Nanobody substitutions against UPF0102 protein GX280_00930

Target, from a Lentisphaerota bacterium (possibly one domain of the protein): MSFFSNARKRHLQLGRRGENLACKLLRAQHYDVLCRNFKVKSGEIDIVARKDAMLIFVEVKSRRHTALRRPSANLSLTQKRRIYRASQRYLREIGNPEVAFRFDLIELLLKRFSAVEIKHWEGHFTSRDLKDPKFKSFDYT

Starting nanobody: QVQLQESGGGLVQAGGSLRLSCAASGSILGDDDMTWYRQAPGKQREWVATMLDDWIRVYASSVEGRFTLSRDNAKNTVYLQMNSLKPEDTAVYYCNLYSDGKEYWGQGTQVTVSS

The predicted pose of the binder on its target:
């Protein structure tokens, strides 16, 4: 019955459990989580979810919030390409259904003293954000 | 086994405030998720705000900055403070608890915002 500090317990829960929190949020938003940590040689997706008739490929990113205002979320072109490659492999593995899909980012902002904010960026990027001549080497699979 | 009771709904003019309460019988401490949903006539139920693990608060963009979650652990009660209310906030508001793989729902409380 030592309540050794709720703040310390919450800090420990935040450290490496970002994907669990993201899944909890997605469930509350009525997403159905289908798969976690889908990895292929050319890329990876943290969470694959479904809402209604749409597949959602979700990246989870934890960041330290060093200013009081919320910064814009960033994924590098390389990260976006890896997510896209993995999504196309996922679709192939489930039989290439005719289904809409979307790429989302869930950002966990770790503030000083264990505070956390979660932001869900729906449609954070599209295939248009991936246009780069170097991208051709994997287009047809 | 858990029962949820919403209260605090009512009629209010635009720009006004209301505080909804969701009281739970039984334990809702720790790893439980408390969510407010709302449903306007003829529309699908929509997510409003969630308190994850008793302390992390996340809001729909339509209510961010106007609505605030809080809780009173001694009363097993979560509150939704709704400020700067708009006619489009008119709906039945439902409290939801997700605990140990199970969902529990309240019966809902009506919020009506007149112009």
């Amino acid at each position: 019955m030592s309540f050794f500090s709720n703040a310390r317990k919450r800090h420990l829960q935040l450290g490496r459990r970002g994907e669990n929190l993201a899944c909890k949020l997605l469930r509350a938003q009525h997403y159905d989580v289908l798969c976690r940590n889908f990895k292929v040689k050319s890329g990876e997706i943290d969470i694959v979810a479904r809402k209604d008739a749409m597949l959602i490929f979700v990246e989870v990113k934890s960041r330290r919030h060093t200013a009081l205002r919320r910064p814009s979320a960033n994924l590098s072109l390389t990260q976006k390409r890896r997510i896209y490659r993995a999504s196309q492999r996922y679709l192939r593995e489930i039989g290439n259904p005719e289904v809409a899909f979307r790429f989302d980012l869930i950002e966990l902002l770790l503030k000083r003293f264990s505070a956390v904010e979660i932001k869900h960026w729906e449609g954070h990027f599209t295939s248009r954000d991936l246009k780069d001549p170097k991208f051709k080497s994997f287009d047809y699979t | 086994q858990v029962q949820l009771q919403e209260s605090g709904g009512g009629l209010v003019q635009a720009g006004g405030s209301l505080r909804l309460s969701c009281a739970a019988s039984g334990s809702i401490l720790g790893d439980d998720d408390m969510t407010w949903y709302r449903q306007a006539p003829g529309k699908q139920r929509e997510w409003v705000a969630t308190m994850l693990d008793d302390w992390i608060r996340v809001y729909a963009s339509s209510v961010e900055g106007r609505f605030t979650l809080s809780r009173d652990n001694a009363k097993n009660t979560v509150y939704l403070q709704m400020n700067s209310l708009k006619p489009e906030d008119t709906a039945v508001y439902y409290c939801n608890l997700y605990s140990d793989g199970k969902e529990y729902w309240g019966q809902g409380t009506q919020v009506t915002v007149s112009s």

The site centres on a target helix bearing Arg17, Leu21, Lys24, Leu25, Arg27, Ala28 and Gln29, with loop residue His30 and a strand from Ala115 to Lys119. All structures and binding outcomes here are computational estimates, not measurements.

Numbering runs sequentially along each chain, without an antibody scheme. Every substitution is in the nanobody, and each mutant is built on and compared with the incumbent, the best design so far.

1. What follows from p.Leu52Ile in CDR2, where leucine rests against target Lys24, plus p.Tyr98Gly in CDR3, where tyrosine lies against target Arg27? Result: Predicted binding is sharply reduced, and no reliable complex emerges. Glycine removes the ring and isoleucine branches nearer the backbone; either could spoil the fit.

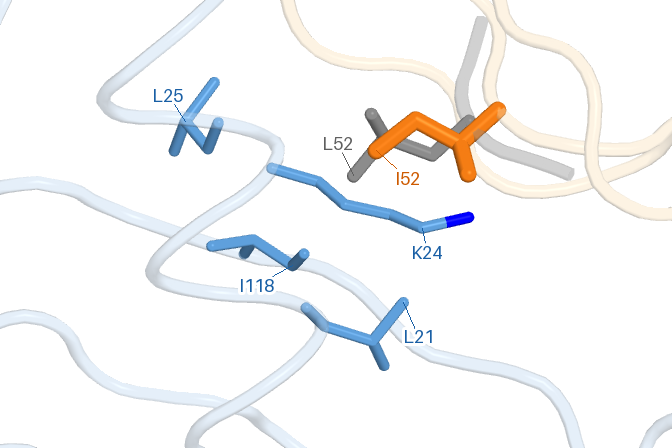
p.Leu52Ile overlaid on the earlier pose near target Lys24 and Leu25, with the old side chain gray, the new orange and target residues blue. The close-ups each come from a single predicted structure, whose polar contacts are dashed; the text follows the consensus of the predictions, so the two can differ.

2. Can p.Leu52Gln and p.Ile56Gln replace the CDR2 side chains touching target Lys24 and target Leu21, Val116 and Ile118, respectively? Result: The pair is predicted to impair binding severely, leaving the placement uncertain. Polar amides probably suit this greasy patch poorly.

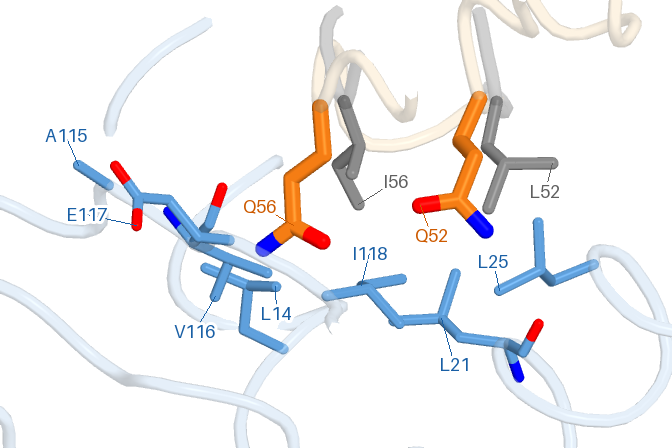
p.Leu52Gln and p.Ile56Gln overlaid on the earlier pose near target Leu21, Val116 and Ile118.

3. What does p.Tyr98Leu alone do, replacing the ring beside target Arg27? Result: It is expected to hurt greatly, and the model finds no convincing arrangement. Leucine is hydrophobic but lacks the flat aromatic face that arginine often favors.

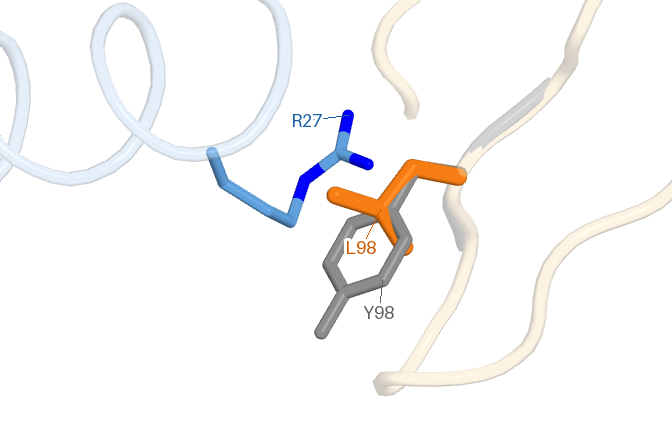
p.Tyr98Leu overlaid on the earlier pose beside target Arg27.

4. How does p.Thr50Ile fare in CDR2, where threonine meets target Ala28? Result: Predicted binding falls steeply, with no dependable docking. The larger side chain may crowd the helix, or the lost hydroxyl may matter.

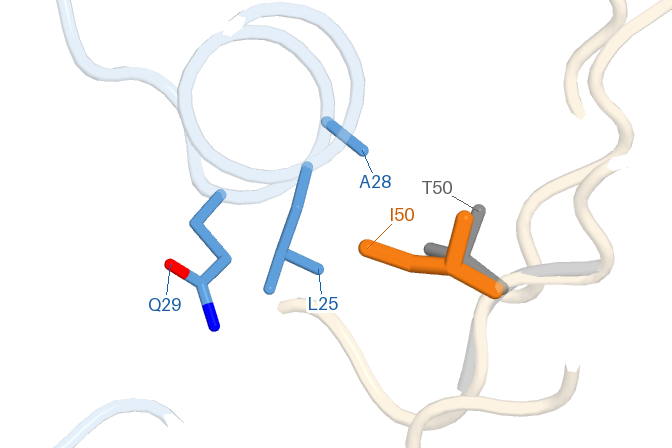
p.Thr50Ile overlaid on the earlier pose near target Leu25, Ala28 and Gln29.

5. CDR1 Asp31 hydrogen-bonds through its backbone to target Lys24, while Tyr98 leans on target Arg27. What about p.Asp31Ser with p.Tyr98Glu? Result: Predicted binding is greatly reduced, and the geometry is unresolved. Glutamate could pair with arginine, but losing the ring, or the charge at 31, may outweigh that.

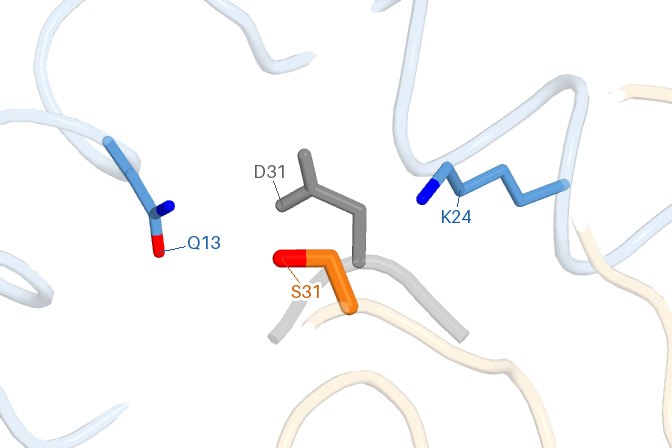
p.Asp31Ser overlaid on the earlier pose near target Gln13 and Lys24.

6. CDR2 Trp55 covers target Ala115 and Val116, and CDR3 Glu103 forms a salt bridge with target Arg27. What happens with p.Trp55Thr and p.Glu103Asp? Result: The pair is predicted to improve binding and becomes the incumbent. Thr55 only grazes target Ser114 and Ala115, while Asp103 keeps the bridge. Less bulk may ease the approach to the strand, though this mutant cannot separate the two effects.

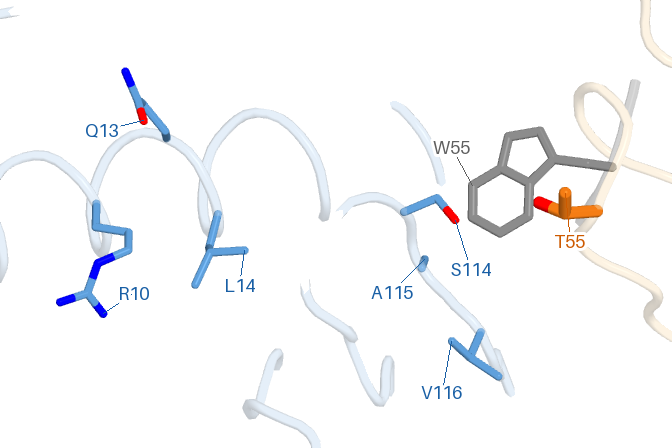
p.Trp55Thr near target Ser114, Ala115 and Val116.

7. In this new background, how does p.Tyr98Leu affect the spot where tyrosine meets target Arg27? Result: Again it is expected to hurt badly, yielding no trustworthy complex. The apparent preference for tyrosine persists.

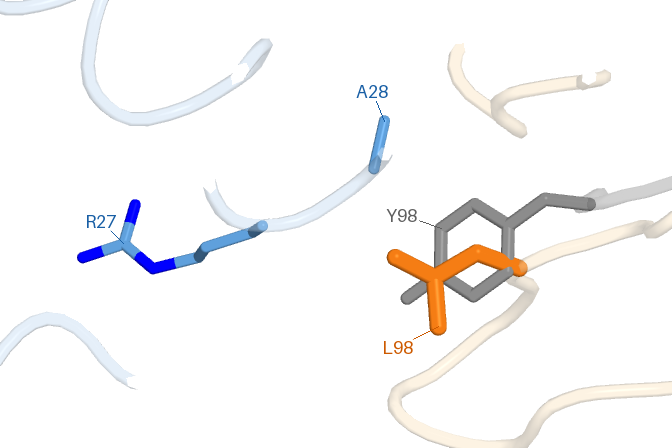
p.Tyr98Leu near target Arg27 and Ala28.

8. Neither CDR2 Arg57 nor CDR3 Asp100 touches the target consistently. What do p.Arg57Lys and p.Asp100Ser do? Result: Predicted binding is improved, and both are carried forward. Neither new residue makes a lasting contact, so the contacts do not explain the gain.

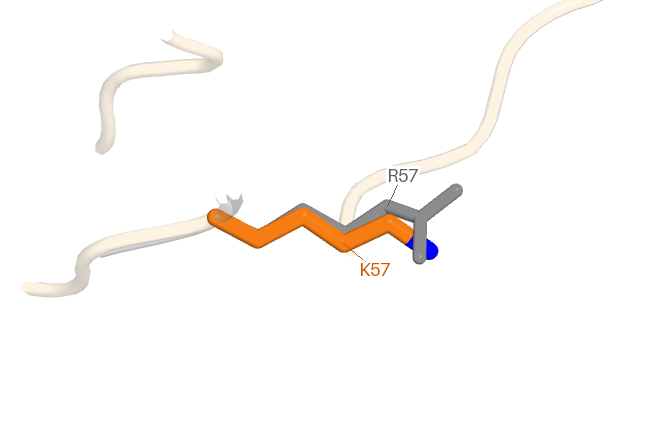
p.Arg57Lys with the old binder overlaid on the new pose and no target residue close enough to draw.

9. What is the effect of p.Gly30Ser, at a CDR1 position with no regular target contact? Result: Predicted binding is essentially unchanged, so the incumbent stays. Ser30 also remains unengaged, which may explain the tolerance, although binder Leu52 picks up target Leu25.

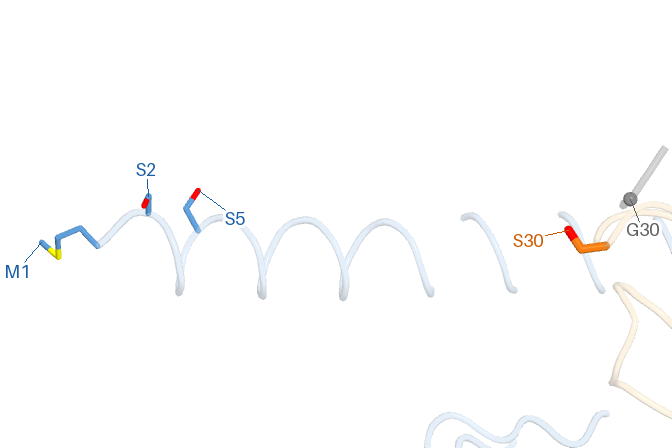
p.Gly30Ser near target Met1, Ser2 and Ser5.

10. How do p.Asp53His and p.Tyr98Asn fare, replacing a CDR2 salt bridge to target Lys24 and the ring against target Arg27? Result: Together they are predicted to impair binding. Neither newcomer holds a contact, and binder Ile56 trades target Val116 for Ala115. Losing the charge pair, the ring or both is the likely cost.

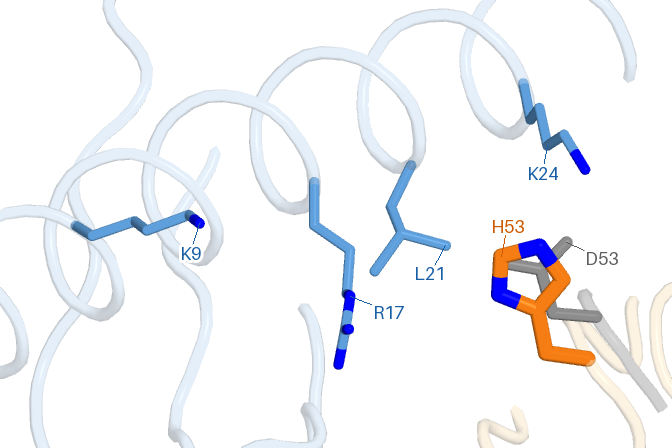
p.Asp53His near target Arg17, Leu21 and Lys24.

11. CDR2 Val58 nestles against target Leu25 and Ile118. What does p.Val58Trp do there? Result: It is expected to hurt substantially. The nanobody docks differently, with Trp58 against target Leu14, Arg17, Gly18, Leu21, Ser114 and Val116. The indole is probably too large for the original niche.

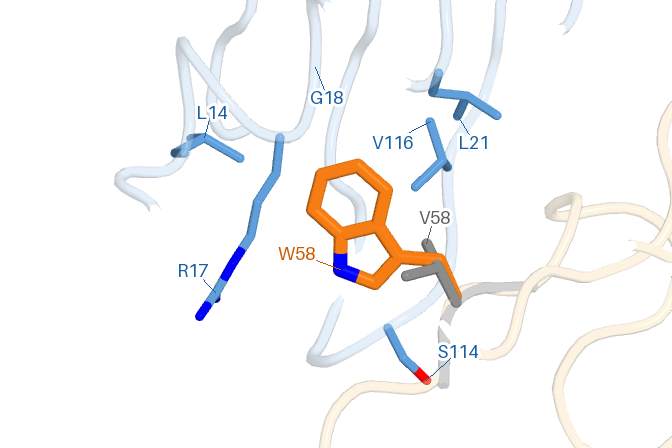
p.Val58Trp with the old binder overlaid on the new pose, near target Leu14, Arg17, Leu21 and Val116.

12. What about p.Asp103Glu, restoring the original residue where aspartate pairs with target Arg27? Result: Predicted binding is about the same, and the incumbent keeps Asp103. Glutamate forms the same bridge, so either length seems to serve. This suggests that p.Trp55Thr drove the gain in mutant 6.

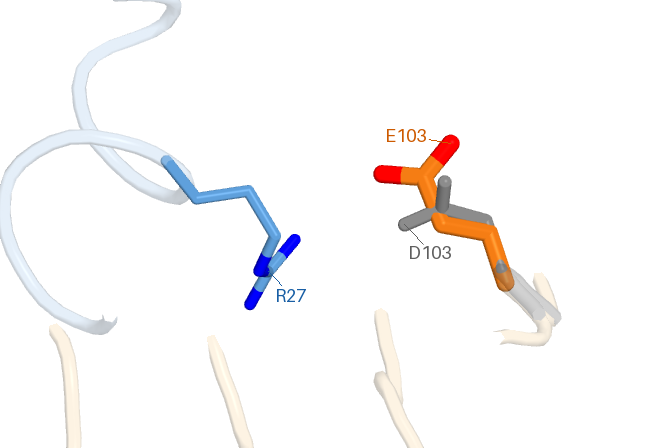
p.Asp103Glu beside target Arg27.

13. Leu52 now touches target Leu21 and Lys24, and Tyr98 still meets target Arg27. How do p.Leu52Trp and p.Tyr98Trp compare? Result: They are predicted to impair binding heavily, with no credible placement. Either indole could be too bulky, so this does not show whether 98 accepts another aromatic.

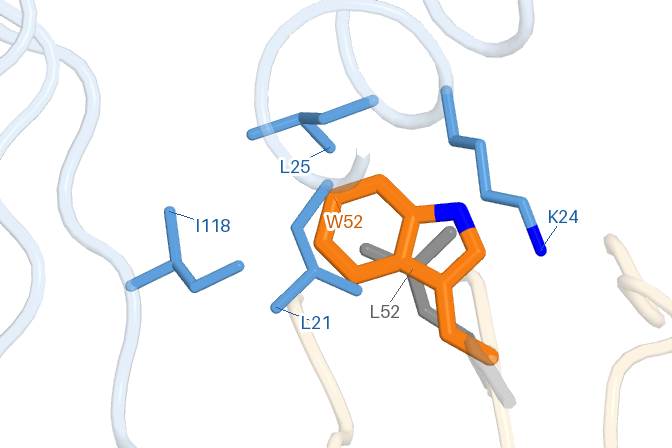
p.Leu52Trp overlaid on the earlier pose near target Leu21, Lys24 and Leu25.

14. What follows from p.Val58Ala, where valine contacts target Leu25 and Ile118? Result: It is expected to help, and this mutant becomes the incumbent. Ala58 keeps both contacts as the nanobody shifts. Binder Ile56 exchanges target Val116 for Ala115 and Glu117, and binder Lys57 gains a backbone-to-backbone hydrogen bond with target Val116. The smaller side chain probably lets CDR2 settle against the strand.

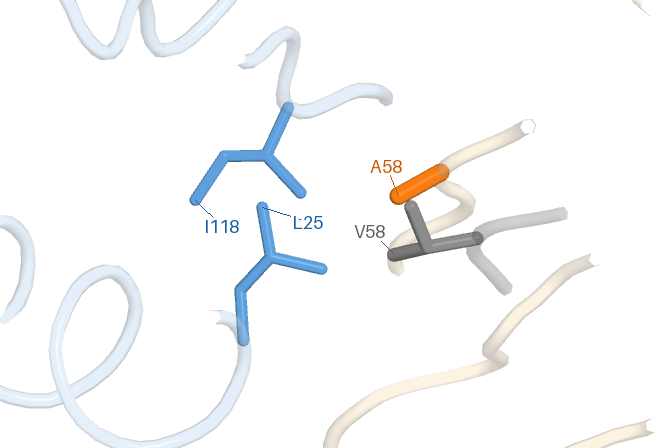
p.Val58Ala beside target Leu25 and Ile118.

15. CDR1 Asp33 pairs with target Lys24, while Ile56 sits against target Leu21, Ala115, Glu117 and Ile118. What do p.Asp33Glu and p.Ile56Phe bring? Result: Predicted binding drops markedly, and the binder takes a different orientation. Glu33 keeps the salt bridge, lies along that lysine and hydrogen-bonds to target Asn20. Phe56 leaves the strand, touching target Leu14, Arg17 and Leu21. An oversized ring is a plausible cause, but neither substitution is tested alone.

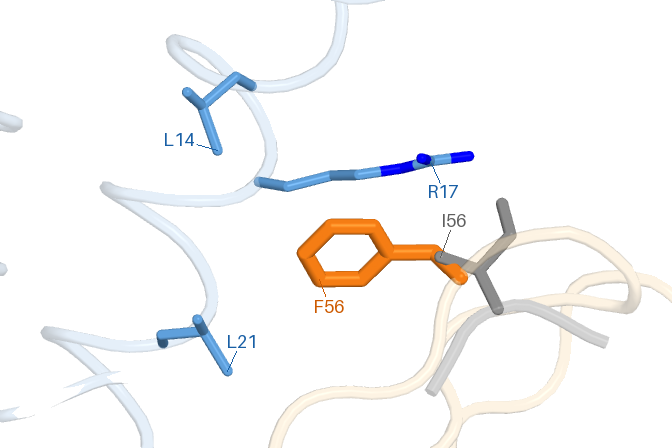
p.Ile56Phe with the old binder overlaid on the new pose, near target Leu14, Arg17 and Leu21.

16. Asp31 now just brushes target Lys24, and Ala58 meets target Leu25 and Ile118. How do p.Asp31Leu and p.Ala58Leu fare? Result: Predicted binding is much reduced, and no clear binding mode appears. Crowding at 58 would fit the tryptophan and alanine outcomes, though removing the acid at 31 may contribute.

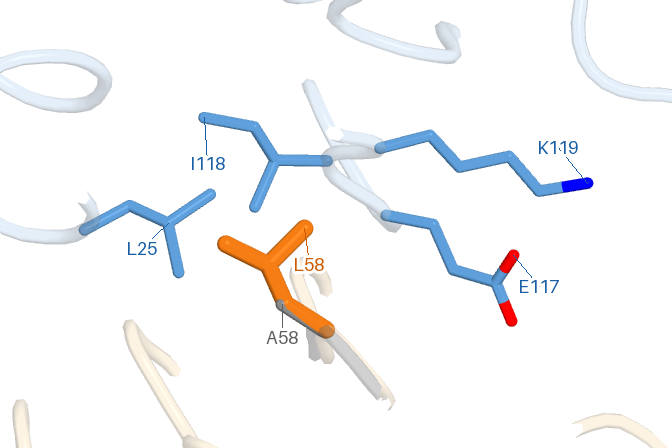
p.Ala58Leu overlaid on the earlier pose near target Leu25 and Ile118.

The best design overall is mutant 14, carrying p.Trp55Thr, p.Arg57Lys, p.Val58Ala, p.Asp100Ser and p.Glu103Asp. Its interface is modelled with confidence, and it is predicted to bind far better than the start.

Final nanobody: QVQLQESGGGLVQAGGSLRLSCAASGSILGDDDMTWYRQAPGKQREWVATMLDDTIKAYASSVEGRFTLSRDNAKNTVYLQMNSLKPEDTAVYYCNLYSSGKDYWGQGTQVTVSS

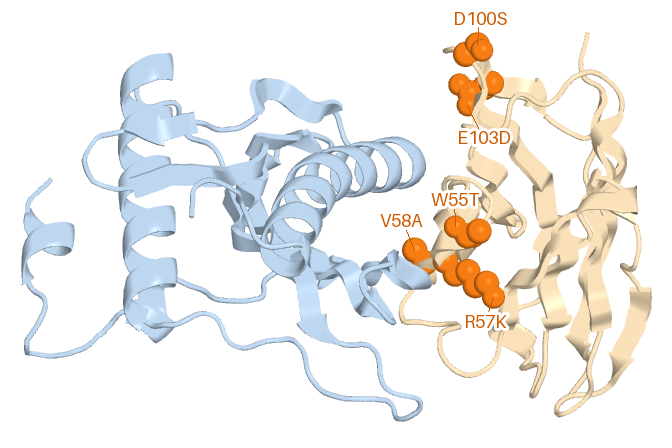
The final complex, with the target pale blue, the binder pale orange and side chains that differ from the start as orange spheres.

What does this target want? The predictions favor moderately sized hydrophobic side chains over the patch formed by target Leu21, Leu25 and Ile118: binder Leu52 and Ile56, with a small alanine at 58. That arrangement accompanies backbone hydrogen bonds from binder Lys57 to target Val116 and Ile118. Binder framework Trp47 covers target Leu25, Ala28 and Gln29, while Tyr37 touches target His30 and hydrogen-bonds to the Ala28 backbone; neither is varied here.

Around this core, the models favor acids facing the target's positive charges. Binder Asp33 and Asp53 meet target Lys24, with Asp53 also reaching target Arg17. Binder Glu64 pairs with target Lys119, despite the like charge of target Glu117 nearby. Target Arg27 suits binder Tyr98, and either acid at 103 performs similarly.

The predictions argue against replacing binder Tyr98, putting isoleucine at 50 or adding bulk at 58, and they lean toward threonine over tryptophan at 55. Polar or large aromatic residues at 52 and 56 also look unfavorable, although that evidence comes only from paired substitutions.